A binder for this site on a bacterial death-on-curing family toxin, part of a type II toxin-antitoxin system, faced a mixed chemical problem. Basic and acidic side chains lay beside nonpolar helical surfaces and exposed loop backbone, and any polar group buried on binding would need a partner to replace the water it lost.

Target sequence: MTNRTEPRWVGEPTALALHDRQLAEHGGPSGIRDAGMLGSALARAVNQWSYGEDDLCALAAAYAFGLTRNHPFADGNKRTAWVTARLFLRKNGLSLSFEELDAIRTVERLAADELSEDELADWFRQHLA

Starting nanobody sequence: QLQLVETGGGLVKPGGSLRLSCVVSGFTLLMYTMAWVRQAPGKELEWVSSIDNLDDDIYYEDSVKGRFTISTDNAKNTLYLQMSSLKPEDTAVYYCARLDDDTGEFDYWGQGTQVTVSS

Co-folded model of the target and the binder:
């Protein structure tokens, strides 16, 4: 018997709130640089699940990859991508344990197109608490 | 065990310069958005500058733009604020603080270092 449980998603209002919280007391341009790119980035995980992807770490990687590559905000895109992926995992009952320098290097490699989405999913799997 | 320790404050004449340091321990400062916040006598806390090394983003409050420079030294786990062209209005206790990514609020603060700009 197979019964797929739909994940709890991070949607556009939440992603905007995560981004705006990072900037609320610090200045910097707020808001969306490209609304279509934000929507596309957030849809990536949902689309993968609709085609049969049940692995929450793969779906979290889809969030981080989509936000980093689509660059939808004026700034803070890497941090928002990282925080969004972590929030998705937490909303679905998973947490990460990692060395902070390792996480920094991983995010930088993703942003530099030196880490694939599948490699990021593996990194999440290896660092589940 | 988490600690933020500010140093480098002092008395300086208008137009002078100071460099503040914040040595952190118990966390990797590059993982967090870090900020300088100041409190002048009888005033509320005022955000001064922030740095997010993940995104290479640096922000300044309007009144300090062009006079203050925030930076970090990874090897020393240290945050800096280089202050130049100091004015009497810059007189305050300067705190370094760490932003919590999950809440968007500062969760750890140093004890502060006094900067006094006076003739």

All structures and effects on binding described here were calculated, and none was measured. Each mutant was compared with the parent sequence, meaning the best design up to that point. Substitutions always refer to the binder, and numbering runs sequentially along each chain rather than following an antibody scheme.

## Mutant 1: D57Q

Binder D57, in CDR2, lay against the like-charged target D75 and hydrogen bonded to the backbone of target G76. Replacing it with glutamine was predicted to be strongly deleterious. No reliable binding geometry emerged. Although the substitution removed an apparent repulsion, the longer, neutral side chain may have been poorly matched to the target loop.

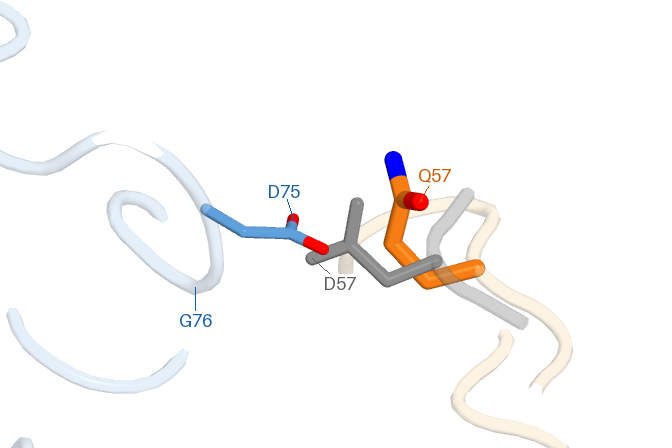
D57Q beside target D75 and G76, with the old side chain gray, the new one orange and target residues blue. These views use one predicted model apiece and draw its polar contacts as dashes; only those that persist from model to model count as bonds in the text.

## Mutant 2: D102P/G104R

In CDR3, D102 formed salt bridges with target R86 and R90 and a backbone hydrogen bond to target R21, which binder G104 only grazed. Together, the substitutions were predicted to be highly deleterious, and the binder's placement became uncertain. Proline restricts the backbone and arginine adds bulk and positive charge, so either could have disturbed the loop.

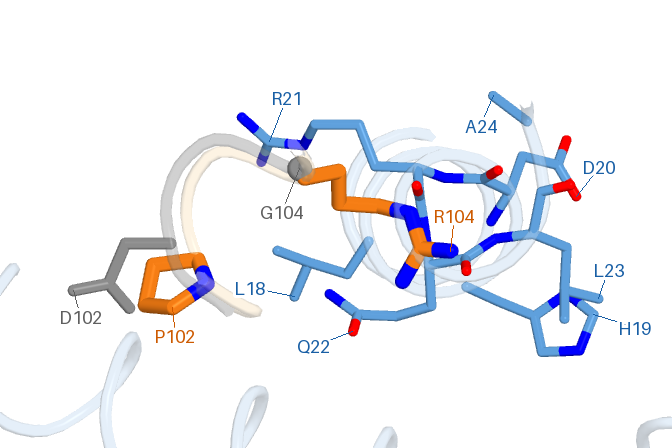
D102P/G104R laid onto the parent's pose, near target L18, R21 and Q22.

## Mutant 3: M31L

M31 of CDR1 nestled among target W82, E100, A103 and I104, while its backbone hydrogen bonded to target R79. Leucine was predicted to be deleterious in this parent sequence. The complex was too uncertain for new contacts to be assigned, leaving the cause unresolved.

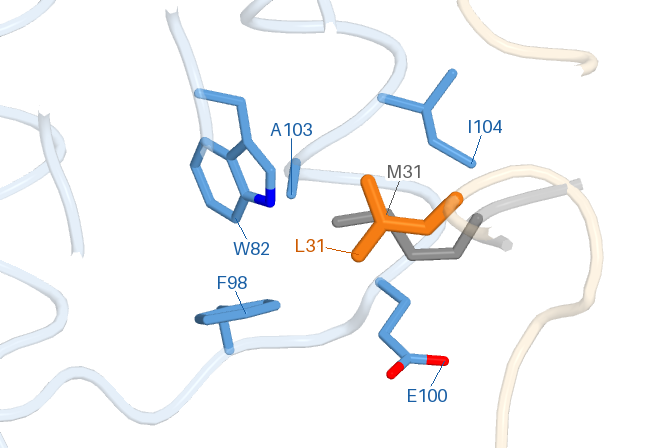
M31L among target W82, F98, E100, A103 and I104.

## Mutant 4: D102F

This substitution exchanged the CDR3 aspartate that paired with target R86 and R90 for an aromatic ring. It was predicted to be strongly beneficial, and the mutant became the parent sequence.

F102 kept the backbone hydrogen bond to target R21 and rested against target V83, R86 and L87. Binder D101 gained a salt bridge to R86, although binder Y59 and F106 lost packing against target G27 and H26, respectively. Covering nonpolar surface probably outweighed the lost ion pairs, which often contribute little when exposed to water.

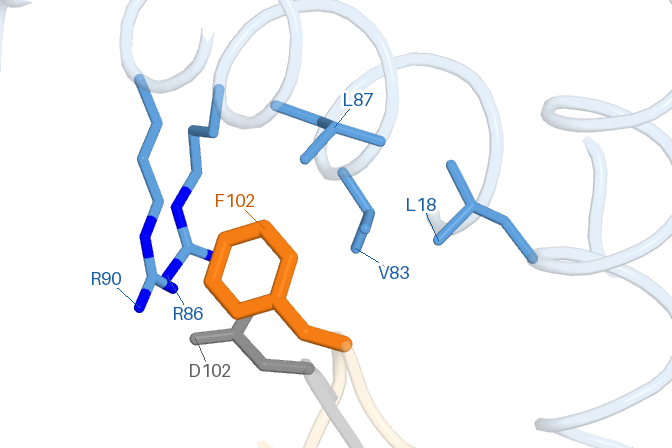
D102F with target L18, V83, R86, L87 and R90.

## Mutant 5: D55R

D55 in CDR2 touched target G76 and K78 and hydrogen bonded to the backbone of target N77, K78 and R79. Reversing its charge was predicted to be severely deleterious, with no dependable model of the complex. A compact carboxylate can accept hydrogen bonds from consecutive backbone NH groups. Arginine, a long, positive donor, presumably could not fill that role.

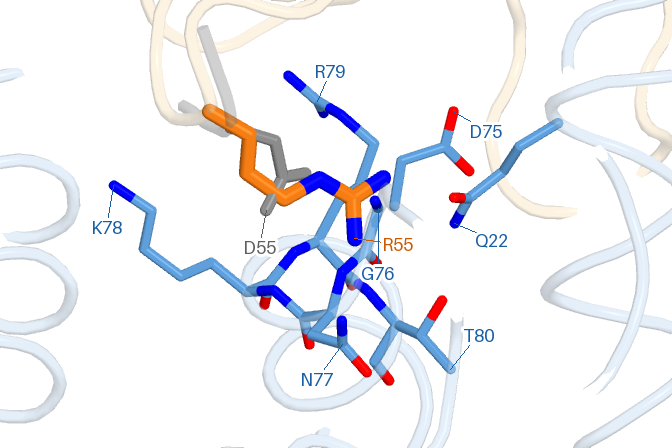
D55R superimposed on the parent's pose, beside the target segment from D75 to T80.

## Mutant 6: F102L

Leucine replaced the CDR3 ring that lay against target V83, R86 and L87, a change predicted to be deleterious. L102 made only glancing contact with target L18, R21, V83, R86 and R90. Nonpolar character alone seemed insufficient, and the patch probably called for the reach and broad face of phenylalanine.

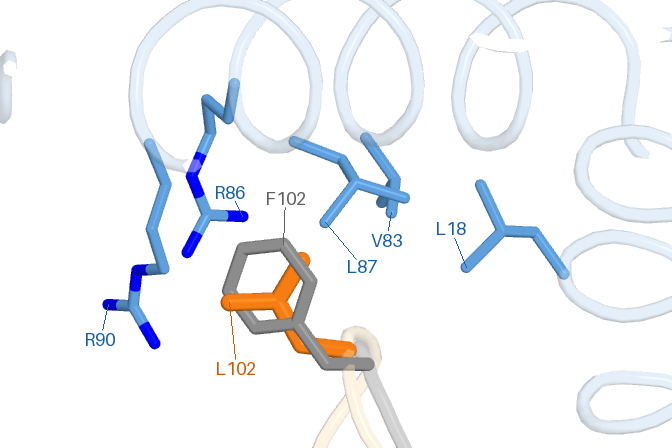
F102L with target L18, V83, R86, L87 and R90.

## Mutant 7: G104W

G104 in CDR3 scarcely reached target R21. Introducing tryptophan was predicted to be strongly deleterious. The indole contacted target R21, Q22 and R79, but binder L99 lost its packing against Q22, and binder F102 lost its backbone hydrogen bond to R21. The large ring apparently made room for itself at the expense of the loop's existing fit.

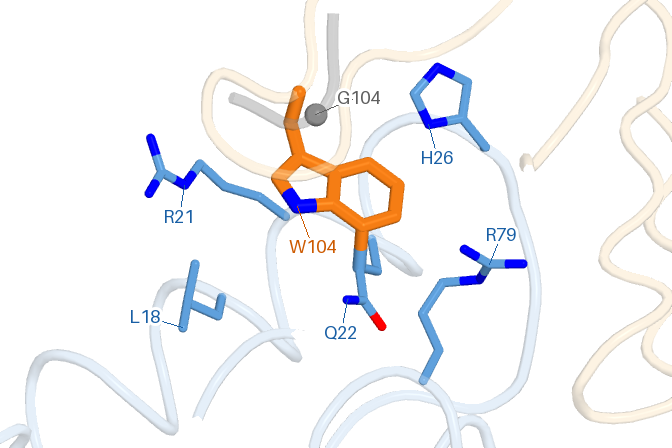
G104W near target L18, R21, Q22, H26 and R79.

## Mutant 8: D57N

Asparagine preserved the size of binder D57, which adjoined target D75 and bonded to the backbone of target G76, while removing its charge. The predicted effect was deleterious. N57 still touched D75 but lacked the hydrogen bond. With both amides disfavored, the carboxylate's ability to accept that bond may have mattered more than the nearby like charge.

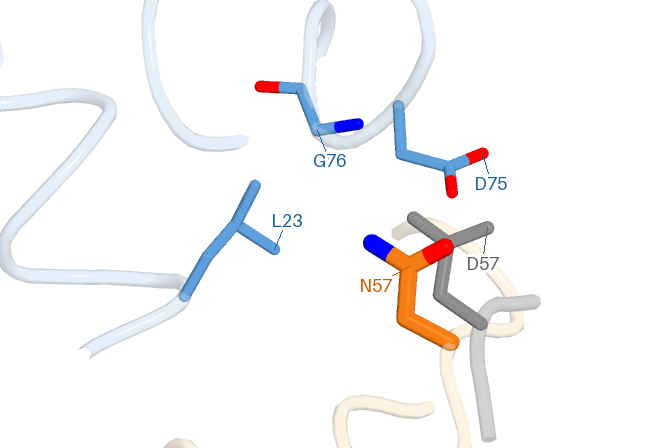
D57N beside target L23, D75 and G76.

## Mutant 9: L54Y

In CDR2, L54 leaned on target R79 and V107 and hydrogen bonded through its backbone to target K78. Tyrosine was predicted to be highly deleterious here, and the binder could not be placed with confidence. A longer, rigid side chain may have crowded a space that accommodated leucine.

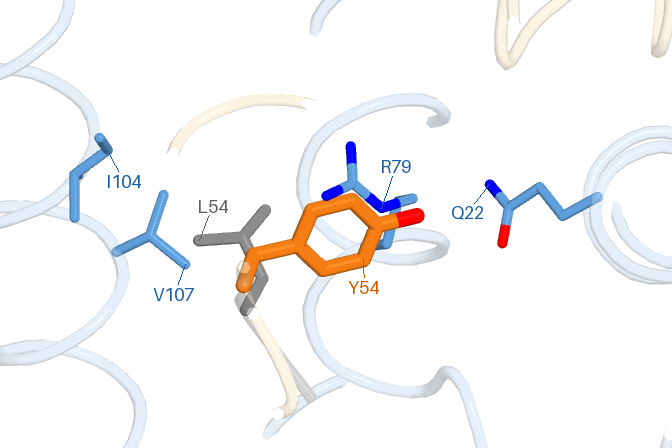
L54Y laid onto the parent's pose, with target Q22, R79, I104 and V107.

## Mutant 10: Y32V/F102Q

Y32 of CDR1 hydrogen bonded to target E100, while F102 of CDR3 covered target V83, R86 and L87. The double substitution was predicted to be strongly deleterious and yielded no trustworthy structure. Valine lacked the hydroxyl and glutamine lacked the nonpolar ring. Both losses plausibly mattered, but their shares could not be separated.

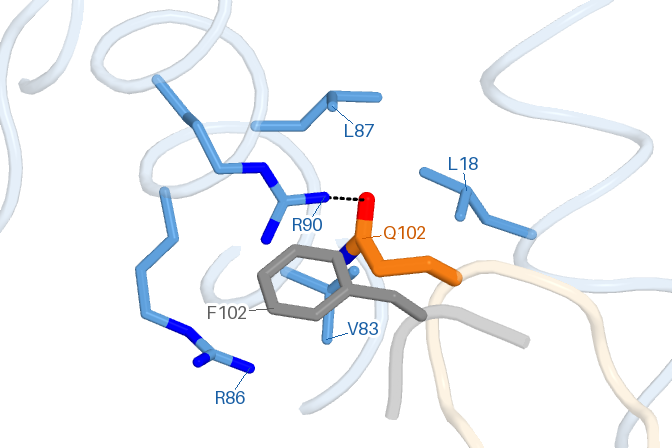
The F102Q substitution with target L18, V83, R86, L87 and R90.

## Mutant 11: Y59T

Y59 in CDR2 lay along target L23, H26 and G28 and hydrogen bonded to target D75. Shortening it to threonine was predicted to be deleterious. T59 bonded instead to the backbone of H26, and binder D57 lost its bond to target G76. Threonine retained a hydroxyl but was probably too short to supply the packing or reach D75.

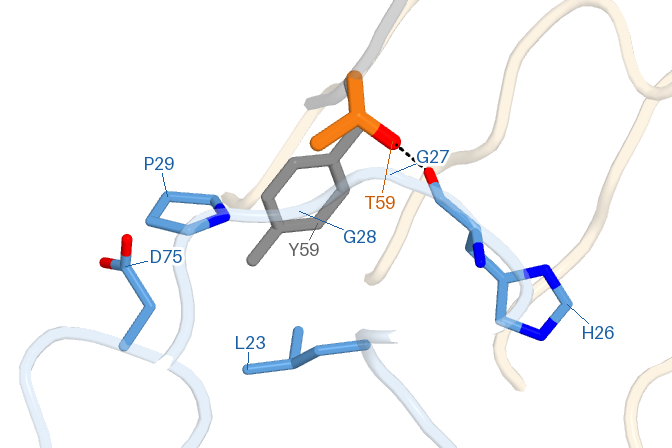
Y59T near target L23, H26, G27, G28, P29 and D75.

## Mutant 12: D52W/G104E

Binder D52, in CDR2, formed a salt bridge with target R79, and binder G104 brushed target R21. The prediction for changing both was severely deleterious, with no well-defined binding mode. Loss of the ion pair, the bulk of tryptophan or the addition of a side chain at position 104 could each have contributed.

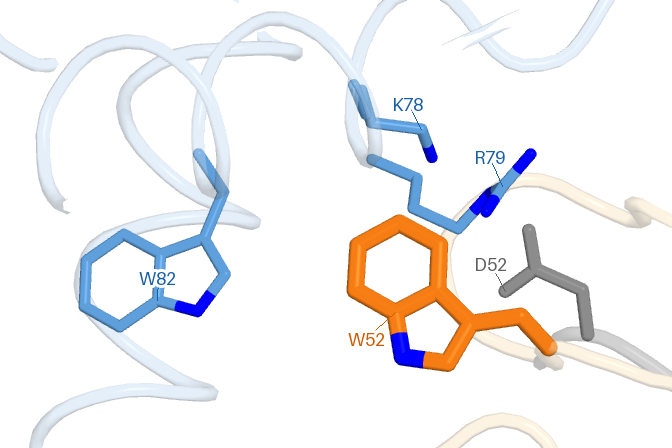
The D52W substitution beside target K78, R79 and W82.

## Mutant 13: Y59L/F102N

This mutant replaced binder Y59, which contacted target L23, H26, G28 and D75, and binder F102, which rested on target V83, R86 and L87. It was predicted to be strongly deleterious. Its contacts could not be modelled reliably. Removing aromatic surface from both CDR2 and CDR3 was a likely cause, although neither substitution was isolated.

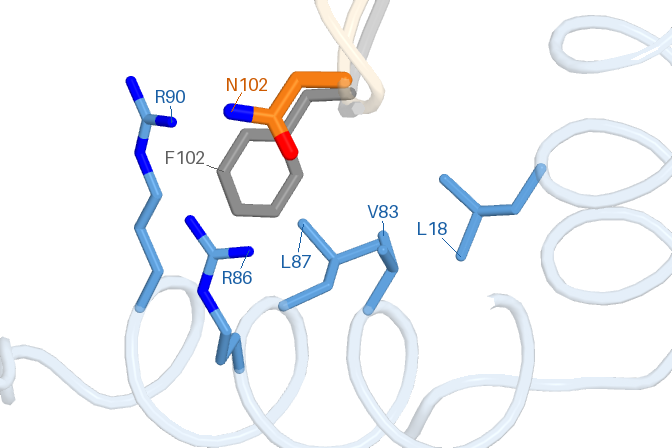
The F102N substitution overlaid on the parent's pose, with target L18, V83, R86, L87 and R90.

## Mutant 14: F106Y

F106 in CDR3 made only marginal contact with target E25. Adding a hydroxyl to its ring was predicted to be beneficial, and F106Y joined D102F in the parent sequence. Y106 packed against E25, while binder L30 gained contact with target I104. A ring with a polar tip may have better suited this polar part of the site.

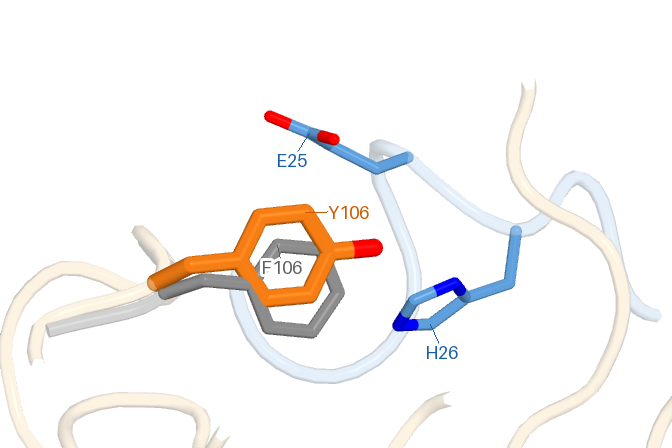
F106Y beside target E25 and H26.

## Mutant 15: L99V

L99 of CDR3 rested against target Q22. The smaller valine was predicted to be essentially neutral, and the parent sequence kept leucine. V99 hardly reached Q22, while binder Y59 gained packing against target D75. Either these changes offset one another or the leucine contact contributed little.

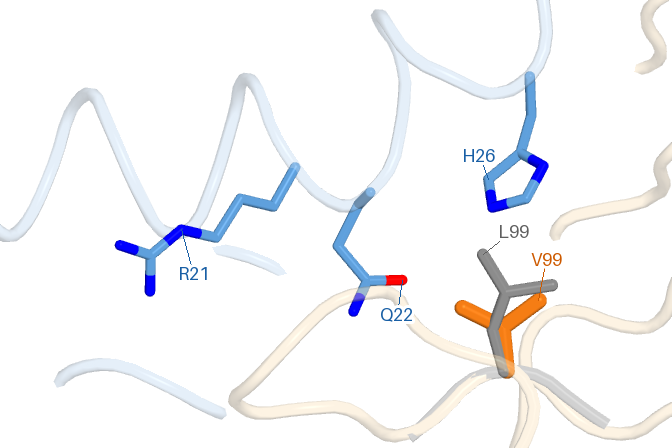
L99V near target R21, Q22 and H26.

## Mutant 16: D101M

D101 in CDR3 formed salt bridges with target R79 and R86, touched target V83 and made a backbone hydrogen bond to target Q22. Methionine in its place was predicted to be highly deleterious.

M101 kept the backbone bond and lay against target W82 and V83, but the salt bridges disappeared. Binder T28 gained packing against target L101, while binder Y32 lost packing against target E100. Unlike neighboring position 102, this position seemed to need a negative charge to compensate the arginines.

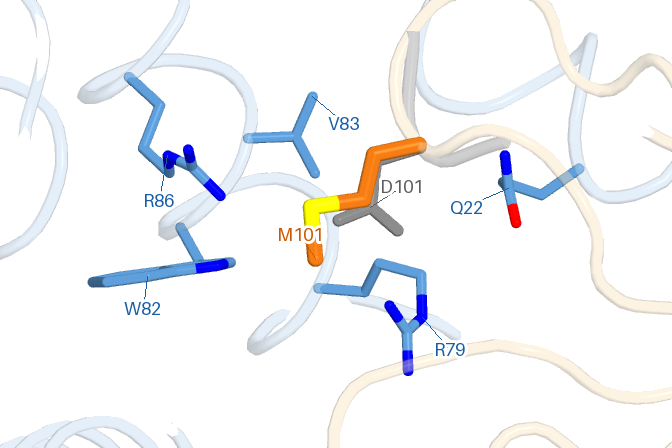
D101M among target Q22, R79, W82, V83 and R86.

## Mutant 17: M31L/T33I

In CDR1, M31 contacted target W82, E100, A103 and I104, and binder T33 hydrogen bonded to target R79. The pair of substitutions was predicted to be beneficial, and both entered the parent sequence.

L31 preserved the contacts of methionine. I33 traded the hydrogen bond for packing against target Q22, L23 and R79, while binder L54 lost packing against target K78 and V107. The added nonpolar contact at position 33 was a plausible source of the gain. However, T33I was never examined alone, and M31L had been disfavored in a different parent, so the credit belonged to the pair.

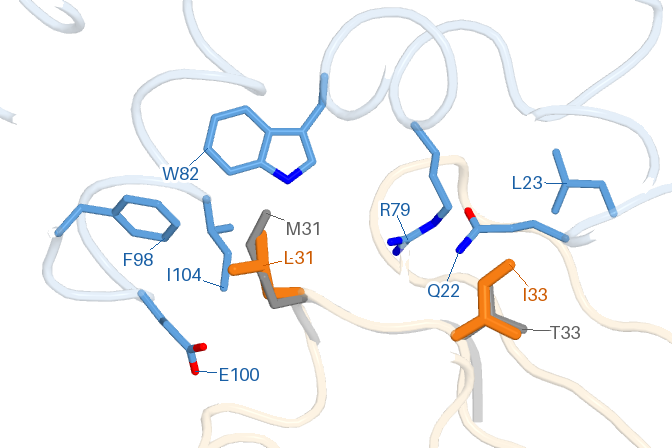
M31L/T33I with target Q22, L23, R79, W82, E100 and I104.

## Mutant 18: Y59F

Binder Y59 now lay against target G27 and G28 and still hydrogen bonded to target D75. Removing its hydroxyl was predicted to be deleterious. F59 contacted target L23 and H26 without bonding to D75, and binder L99 lost its packing against H26. Taken with Y59T, this suggested that the position needed both the ring and the hydroxyl at its tip.

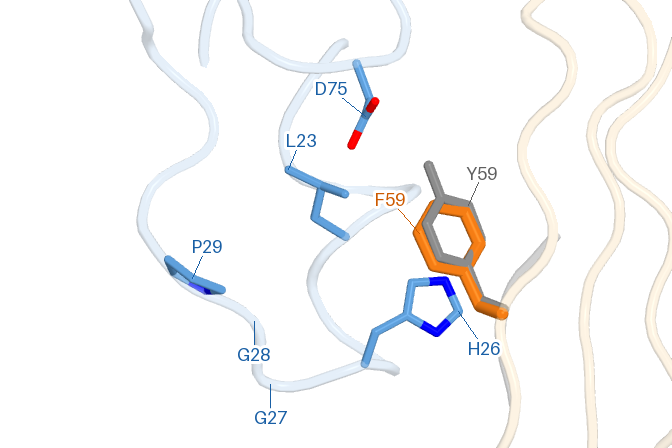
Y59F near target L23, H26, G27, G28, P29 and D75.

## The resulting design

The best design was mutant 17, which carried M31L/T33I/D102F/F106Y and was predicted to be far better than the starting nanobody.

Final sequence: QLQLVETGGGLVKPGGSLRLSCVVSGFTLLLYIMAWVRQAPGKELEWVSSIDNLDDDIYYEDSVKGRFTISTDNAKNTLYLQMSSLKPEDTAVYYCARLDDFTGEYDYWGQGTQVTVSS

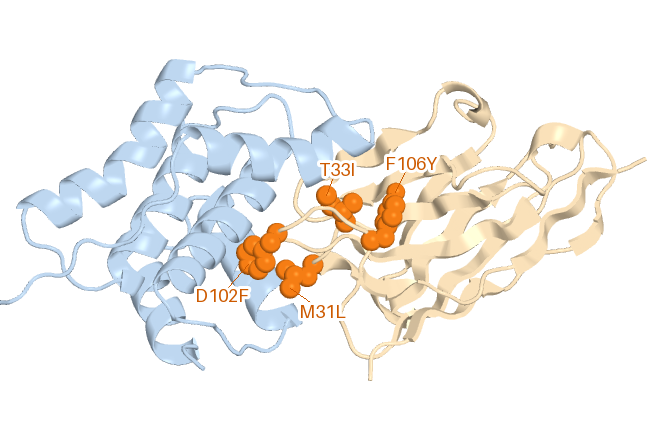
The whole final complex, with the target pale blue, the binder pale orange and the side chains of M31L/T33I/D102F/F106Y as orange spheres.

## What the target wants from a binder

The predictions favored short acidic side chains where the target offered well-placed partners: binder D55 at the backbone of target N77 to R79, and binder D101 between target R79 and R86. Binder D52 also paired with R79, although it was never changed alone. Aspartate was preferred to either amide at binder position 57, but its bond to target G76 was absent from the final model, so the reason remained uncertain.

Aromatic residues were favored at binder positions 102, 59 and 106. Phenylalanine at 102 covered target V83, R86, L87 and R90, tyrosine at 59 reached target D75, and tyrosine at 106 hydrogen bonded to target H26 in the final model. In CDR1, L31 and I33 were favored together for aliphatic packing, while T28 and Y32 supplied hydrogen bonds to target E100. Binder position 99 accepted leucine or valine.

The predictions argued against large rings at binder positions 54 and 104, a positive charge at 55, loss of the acid at 101, and smaller side chains at 59 or 102. Added nonpolar surface was favored where it covered a nonpolar patch while leaving the surrounding charge pairs and backbone hydrogen bonds largely satisfied.